# A nanobody against an ArnR1-like winged helix-turn-helix protein

The starting design was a 117-residue nanobody, set against a helix and the neighbouring strands of an ArnR1-like winged helix-turn-helix protein from Parvarchaeum. All structures and binding effects here are model predictions, and experiments might show otherwise.

Target: MGFADSKKSINKLFLRDKPFLLLRTINESTQPVYATLLSKKIDCSYAYIVKLIKIMNKMDLIDFEVRDRKKIINLTQKGKKIFKILYELEH

Starting design: QVQLAESGGGLVQPGGSLRLSCSASGGYDSVNVLGWYRQAPGKQRELVASIRRRDASRTNYADSVKGRFTISRDNVEKRVYLEMNNLKPEDTAVYYCNAATITDDYWGQGTQVTVSS

Predicted starting complex, target first:
């Protein structure tokens, strides 16, 4: 019974525009990505960015590295694959 | 949501060894990175060593401790360790265990390490 629950969660998450914009912002950035940068570029509250980041990290779509006591956010390999699929559906 | 407790600090002569241990309780499975930081009087807290919870081969060390310190962790017992060898007076500090998720950092209370003749 508990099969494919993570796939349904991903589909439901990406019915909204902001989660896709988050992945795109991380993927296309040429500079280090912090949570505060995501909030500013996506034009939403920091609290919402924190919520999305936690969800996406749990789904293994994003990860982080620590530099100078700050967390730099990156797409995982899975995150890159999901982004490419979503991008092609939009375009 | 992660509680951390350090042990193993103490007074040791230069060239000596210590092993620090940190126990974790609470949301350990949400932790991505485990680590040890230290803070000497009048200085900023600095990273000593870090290790990925899910991949023990992914470690980082401060340049000042490379070759002398080894971080490890035990995911069954939910513990992280710092083996400190060839200790120097410059290693004198309070050592803090750290657990990091993508959004939060959790800290222990610290354990004093003093390296003195």
């Amino acid at each position: 019974m508990g099969f494919a629950d993570s796939k349904k969660s991903i589909n439901k998450l990406f019915l909204r525009d902001k989660p896709f914009l988050l992945l795109r912002t991380i993927n296309e950035s040429t500079q280090p990505v912090y949570a505060t940068l995501l909030s500013k570029k996506i034009d939403c509250s920091y609290a919402y960015i924190v919520k999305l980041i936690k969800i996406m990290n749990k789904m293994d779509l994003i990860d982080f590295e620590v530099r100078d006591r700050k967390k730099i956010i990156n797409l995982t390999q899975k995150g890159k694959k999901i982004f490419k699929i979503l991008y092609e559906l939009e375009h | 949501q992660v509680q951390l407790a350090e042990s193993g600090g103490g007074l040791v002569q230069p060239g000596g060894s210590l092993r620090l241990s940190c126990s974790a309780s609470g949301g350990y499975d949400s932790v991505n990175v485990l680590g040890w930081y230290r803070q000497a009087p009048g200085k900023q807290r600095e990273l000593v060593a870090s290790i990925r919870r899910r991949d023990a081969s992914r470690t980082n060390y401060a340049d000042s401790v490379k070759g002398r310190f080894t971080i490890s962790r035990d995911n069954v017992e939910k513990r992280v360790y710092l083996e400190m060898n060839n200790l120097k007076p410059e290693d004198t500090a309070v050592y803090y265990c750290n657990a990091a998720t993508i959004t939060d950092d959790y800290w222990g209370q610290g354990t004093q390490v003093t390296v003195s003749s």

Numbering runs sequentially along each chain, without an antibody scheme. In CDR3, Ile102 and Thr103 lay against the helix around target Ile53, while Thr101, Asp104 and Asp105 held target Lys71. Binder Asn32, Val33 and Ala100 gathered around target Phe64, and Arg52 in CDR2 paired with target Asp63.

Each design was compared with the parent sequence, the best up to that point, and its edits were dropped unless noted.

## Thr101 to Trp, Asp104 to Glu

Carrying Thr101 to Trp and Asp104 to Glu, the binder fell far below the parent sequence in predicted binding. Both original residues made backbone hydrogen bonds to target Lys71. Larger side chains may have disturbed that arrangement, but no reliable pose emerged.

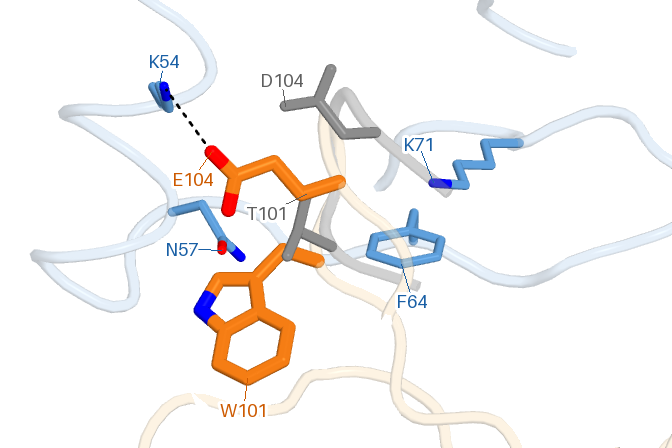
Thr101 to Trp and Asp104 to Glu near target Lys54 and Lys71, with old side chains gray, new ones orange and target residues blue. Here and below, any dashes link polar atoms that lie close in one sampled model; only those that persist from model to model count as bonds in the text.

## Arg58 to His, Ala100 to Lys

With Arg58 to His and Ala100 to Lys, affinity was predicted to rise, and both were kept. Binder position 58 remained peripheral. Lys100 retained alanine's contact with target Phe64 and reached Val66 and Lys71, probably using its long hydrocarbon stem. Binder Asn32 also gained a hydrogen bond to target Asp63, and Arg54 a salt bridge to target Asp60. Neither edit was tested alone.

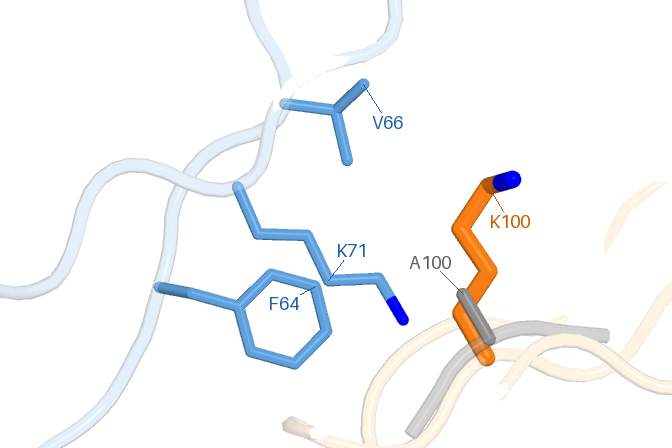
Ala100 to Lys beside target Phe64, Val66 and Lys71.

## Asn32 to Asp, His58 to Tyr

Here Asn32 to Asp with His58 to Tyr sharply lowered predicted binding, leaving the pose uncertain. His58 had only grazed target Glu65. Asn32 had hydrogen-bonded to target Asp63, which an aspartate would likely repel.

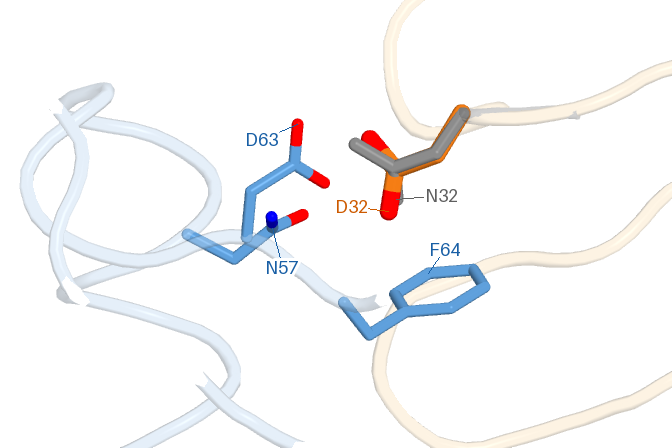
Asn32 to Asp, overlaid on the parent pose near target Asp63 and Phe64.

## Thr101 to Phe, Ile102 to Arg

The predicted effect of Thr101 to Phe with Ile102 to Arg was strongly detrimental, and no dependable pose remained. Ile102 had nestled among target Ile53, Lys54, Asn57, Ile62 and Phe64, a largely nonpolar spot that probably suits a charge poorly.

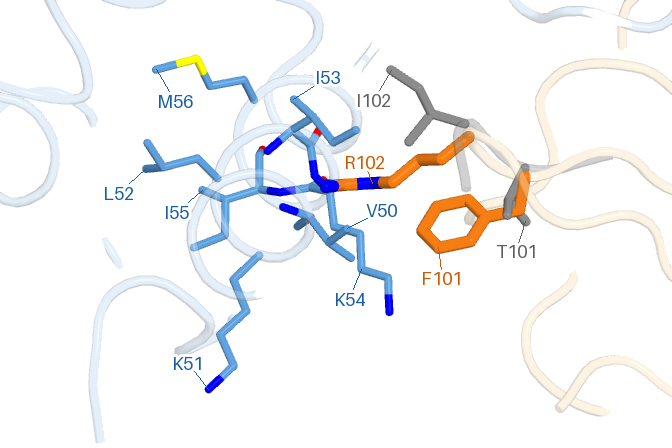
Ile102 to Arg and Thr101 to Phe, overlaid on the parent pose near target Ile53 and Lys54.

## Arg52 to Lys, Thr103 to Asn

The design with Arg52 to Lys and Thr103 to Asn was predicted to bind far worse and could not be placed reliably. Arg52 had bridged target Asp63 and Glu65 and hydrogen-bonded to the Phe64 backbone. Lysine keeps the charge but lacks arginine's spread of donors, while asparagine may pack poorly against target Ile53.

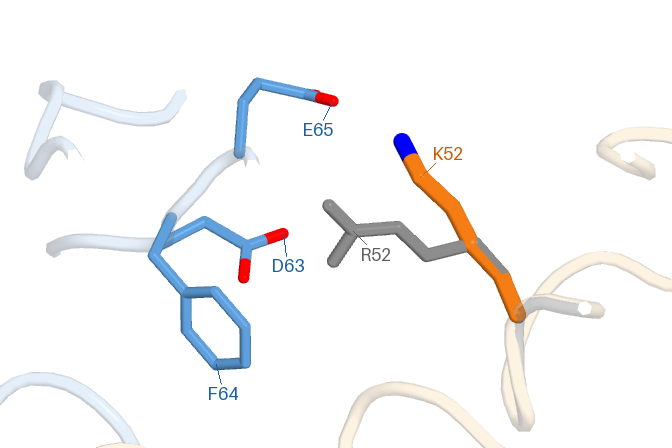
Arg52 to Lys, overlaid on the parent pose by target Asp63, Phe64 and Glu65.

## Ser30 to Lys, Ile102 to Phe

Given Ser30 to Lys and Ile102 to Phe, expected affinity fell steeply, with no trustworthy pose. Ser30 had merely brushed target Asn57. Phenylalanine kept position 102 hydrophobic, but its flat ring may not fit isoleucine's niche.

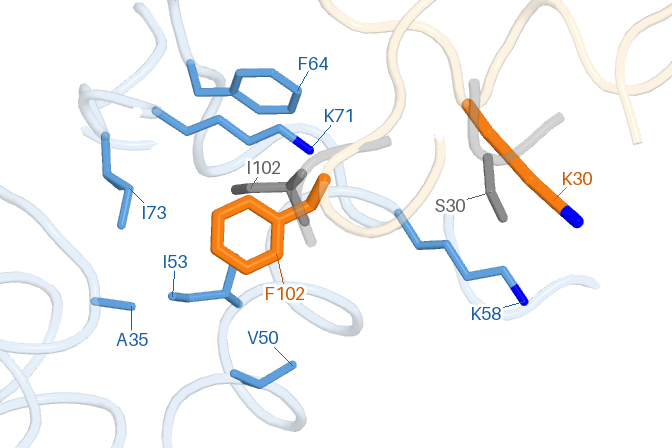
Ile102 to Phe and Ser30 to Lys, with target Ile53, Lys58 and Phe64.

## Arg52 to Ile, Thr103 to Tyr

Arg52 to Ile with Thr103 to Tyr greatly reduced modelled binding and left the placement unresolved. Isoleucine cannot replace arginine's polar bonds, and tyrosine may have crowded target Ile53 and Lys54, where threonine had rested.

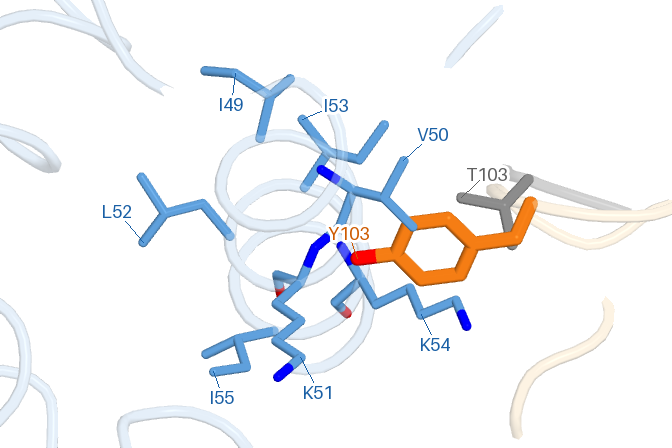
Thr103 to Tyr, overlaid on the parent pose beside target Val50, Ile53 and Lys54.

## Ser30 to Gly, Ile102 to Ser

For Ser30 to Gly with Ile102 to Ser, the predicted effect was very unfavorable, and the pose doubtful. A small polar serine would probably leave the space between target Ile53 and Phe64 underfilled, and glycine may have loosened CDR1.

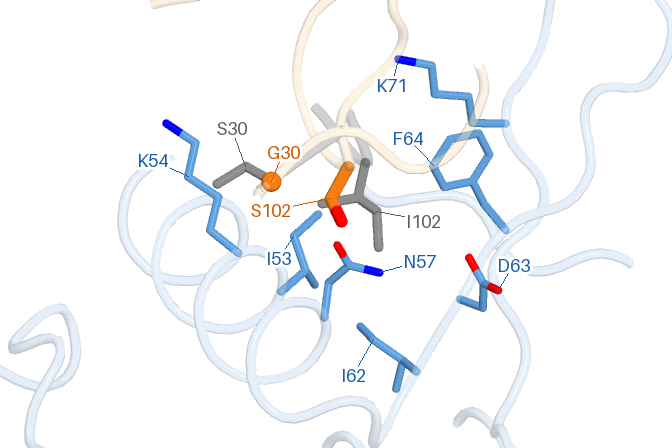
Ile102 to Ser and Ser30 to Gly, overlaid on the parent pose near target Ile53, Asn57 and Phe64.

## Arg53 to Thr, Thr103 to Met

Carrying Arg53 to Thr and Thr103 to Met, the binder far outperformed the parent sequence in predicted binding, and both were kept. Binder position 53 made no lasting contact before or after. Met103 retained target Ile53 and Lys54 and extended to Ala35 and Val50, so a flexible hydrophobic chain plausibly explains the gain, though it was not isolated. Binder Arg54 gained a hydrogen bond to the backbone of target Asn57, while Asn32 lost its bond to target Asp63.

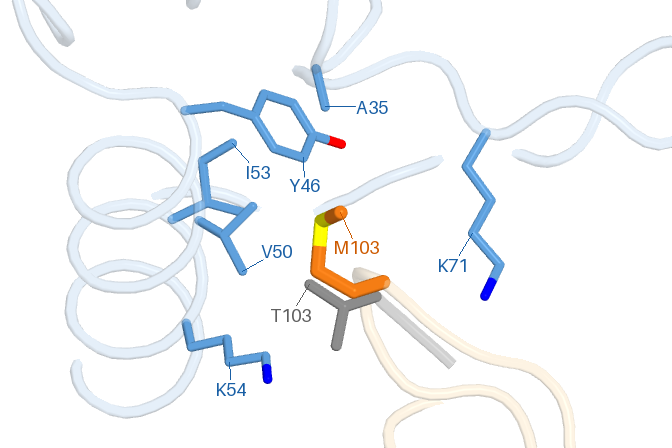
Thr103 to Met among target Ala35, Val50, Ile53 and Lys54.

## Arg54 to Lys, Ile102 to Thr

With Arg54 to Lys and Ile102 to Thr, affinity was expected to drop heavily, and no firm pose appeared. Lysine may not reach both the target's Asp60 and its Asn57 backbone as arginine had. Threonine branches like isoleucine but offers less nonpolar surface.

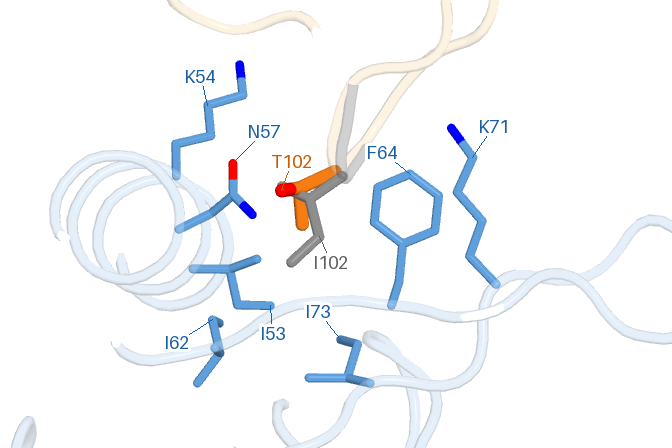
Ile102 to Thr, overlaid on the parent pose among target Ile53, Ile62 and Phe64.

## Asn32 to Asp, Arg54 to Asp

Here Asn32 to Asp with Arg54 to Asp greatly weakened predicted binding, and the binder sat differently. Asn32 had touched target Phe64 and by now hydrogen-bonded to Asn57; Asp32 instead formed a salt bridge with target Lys54. Binder Asp54 had no steady partner, perhaps because target Asp60 now repelled it.

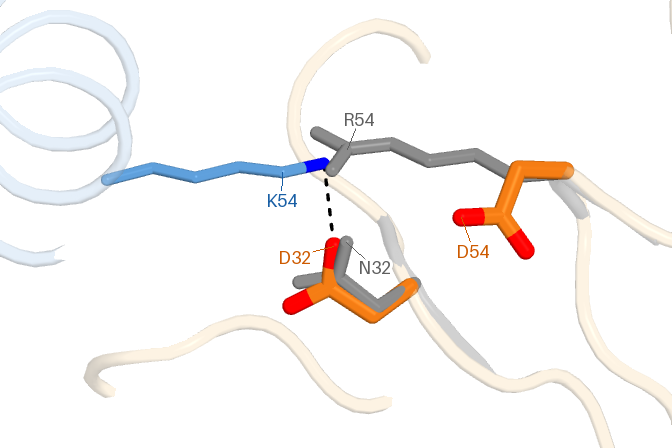
Asn32 to Asp and Arg54 to Asp with target Lys54, the old binder laid onto the new pose.

## Ser30 to Thr, Asn32 to Gln

The computed effect of Ser30 to Thr with Asn32 to Gln was severely detrimental, with no convincing pose. Both edits were conservative, but glutamine's extra length may have misplaced the amide that bonded to target Asn57.

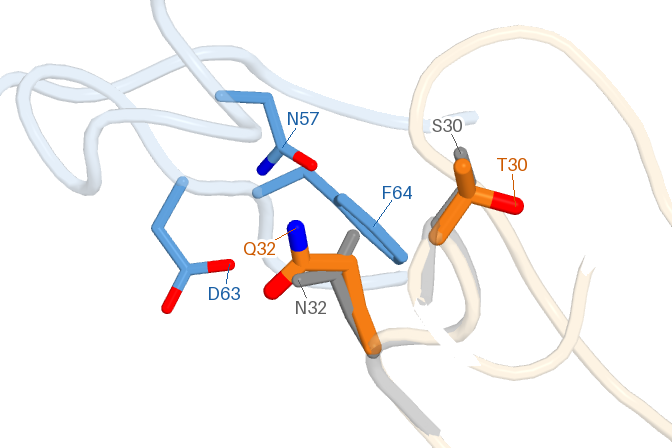
Asn32 to Gln and Ser30 to Thr, overlaid on the parent pose near target Asn57 and Phe64.

## Val33 to Met, Arg54 to Ser

The design with Val33 to Met and Arg54 to Ser trailed far behind in predicted binding, its placement uncertain. Serine cannot form a salt bridge with target Asp60, and methionine may have fitted target Phe64 less neatly than valine.

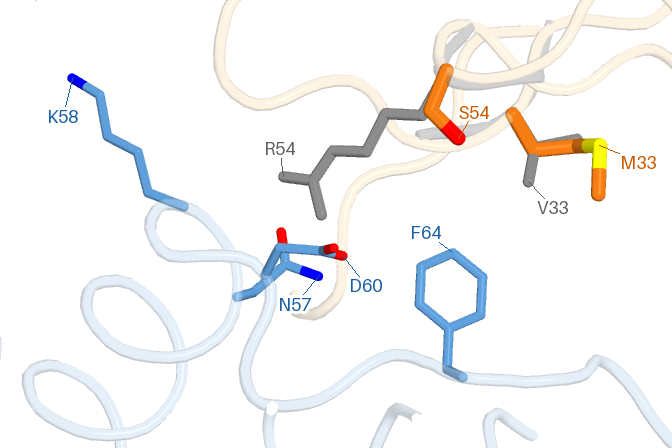
Arg54 to Ser and Val33 to Met, overlaid on the parent pose near target Asp60 and Phe64.

## Val33 to Ile, Asp104 to Glu

Given Val33 to Ile and Asp104 to Glu, expected affinity rose, and both were carried forward. Ile33 stayed against target Phe64. Glu104 preserved the backbone bond to target Lys71 and added a salt bridge to Lys54, presumably through its longer reach. This casts suspicion on Trp101 in the first design, although the parent sequence differed.

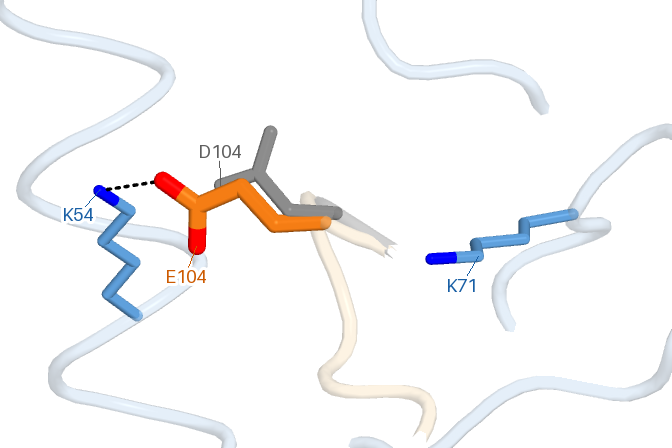
Asp104 to Glu with target Lys54 and Lys71.

## Arg52 to Tyr, Arg54 to Gly

Arg52 to Tyr with Arg54 to Gly cut predicted binding sharply, and no credible pose resulted. Removing both arginines probably cost CDR2 its hold on the target's Asp60 and the backbones of Asn57 and Phe64.

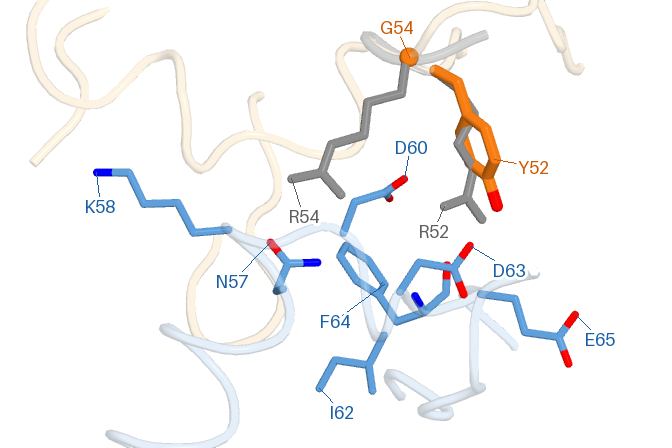
Arg52 to Tyr and Arg54 to Gly, overlaid on the parent pose near target Asn57, Asp60 and Phe64.

## Ser30 to Asp, Arg52 to Leu

For Ser30 to Asp with Arg52 to Leu, the modelled effect was strongly adverse, and the pose unreliable. Arg52 no longer made salt bridges in the parent sequence, but it still bonded to the backbone of target Phe64, which leucine's side chain cannot do.

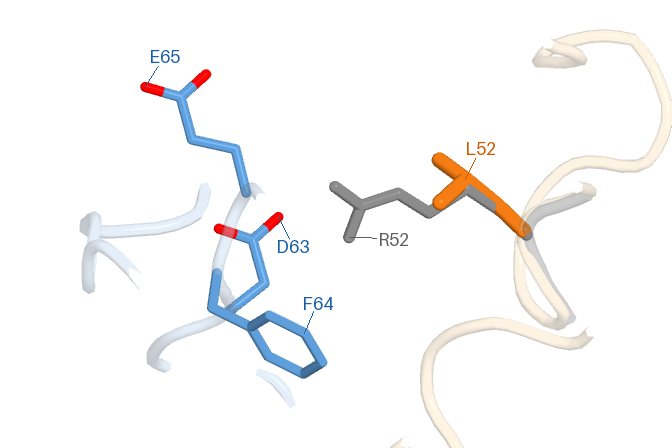
Arg52 to Leu, overlaid on the parent pose by target Asp63, Phe64 and Glu65.

## Asn32 to Ile, Ile102 to Tyr

Carrying Asn32 to Ile and Ile102 to Tyr, the binder ranked far lower in predicted binding and found no clear placement. Isoleucine lacks an amide for target Asn57, and tyrosine, like phenylalanine, may be the wrong shape for position 102.

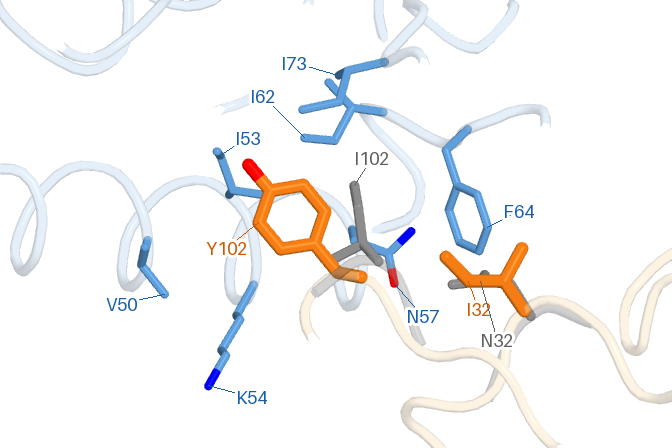
Ile102 to Tyr and Asn32 to Ile, overlaid on the parent pose near target Ile53, Asn57 and Phe64.

## Asn32 to Glu, Met103 to Thr

With Asn32 to Glu and Met103 to Thr, affinity was predicted to fall a long way, leaving the pose in doubt. Threonine presumably gave up the reach to target Ala35 and Val50, while glutamate brought a charge near acidic Asp63 on the target.

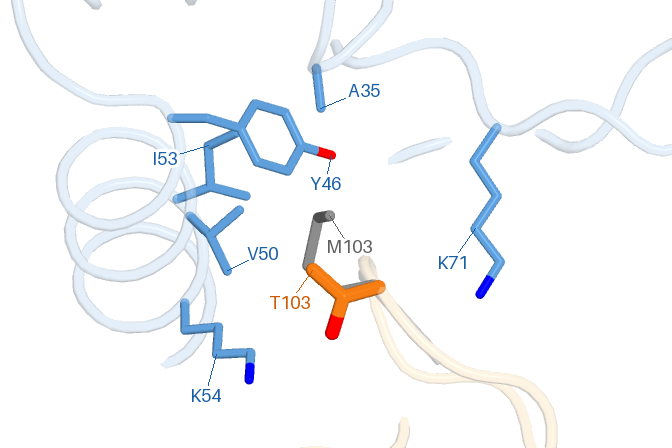
Met103 to Thr, overlaid on the parent pose among target Ala35, Val50 and Ile53.

## The resulting design and the target's preferences

The best design combined Val33 to Ile, Arg53 to Thr, Arg58 to His, Ala100 to Lys, Thr103 to Met and Asp104 to Glu. Its interface was confidently modelled, and it was predicted to bind far better than the start.

Final design: QVQLAESGGGLVQPGGSLRLSCSASGGYDSVNILGWYRQAPGKQRELVASIRTRDASHTNYADSVKGRFTISRDNVEKRVYLEMNNLKPEDTAVYYCNAKTIMEDYWGQGTQVTVSS

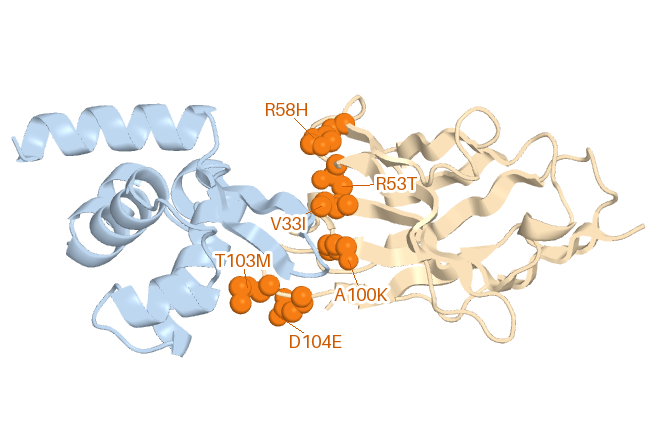
The whole final complex, target pale blue and binder pale orange, with changed side chains as orange spheres.

The predictions favored a hydrophobic centre: binder Ile102 between target Ile53 and Phe64, Met103 reaching target Ala35 and Val50, and Ile33 and the stem of Lys100 against target Phe64. Around it, they favored acidic binder residues at 104 and 105 for target Lys54 and Lys71, Asn32 for target Asn57, and arginines at 52 and 54 for the target's backbone and Asp60.

They disfavored aromatic residues at binder positions 101 to 103 and every replacement tried for Asn32, Arg52, Arg54 or Ile102, even conservative ones. Edits always came in pairs, so these single-position preferences remain inferences.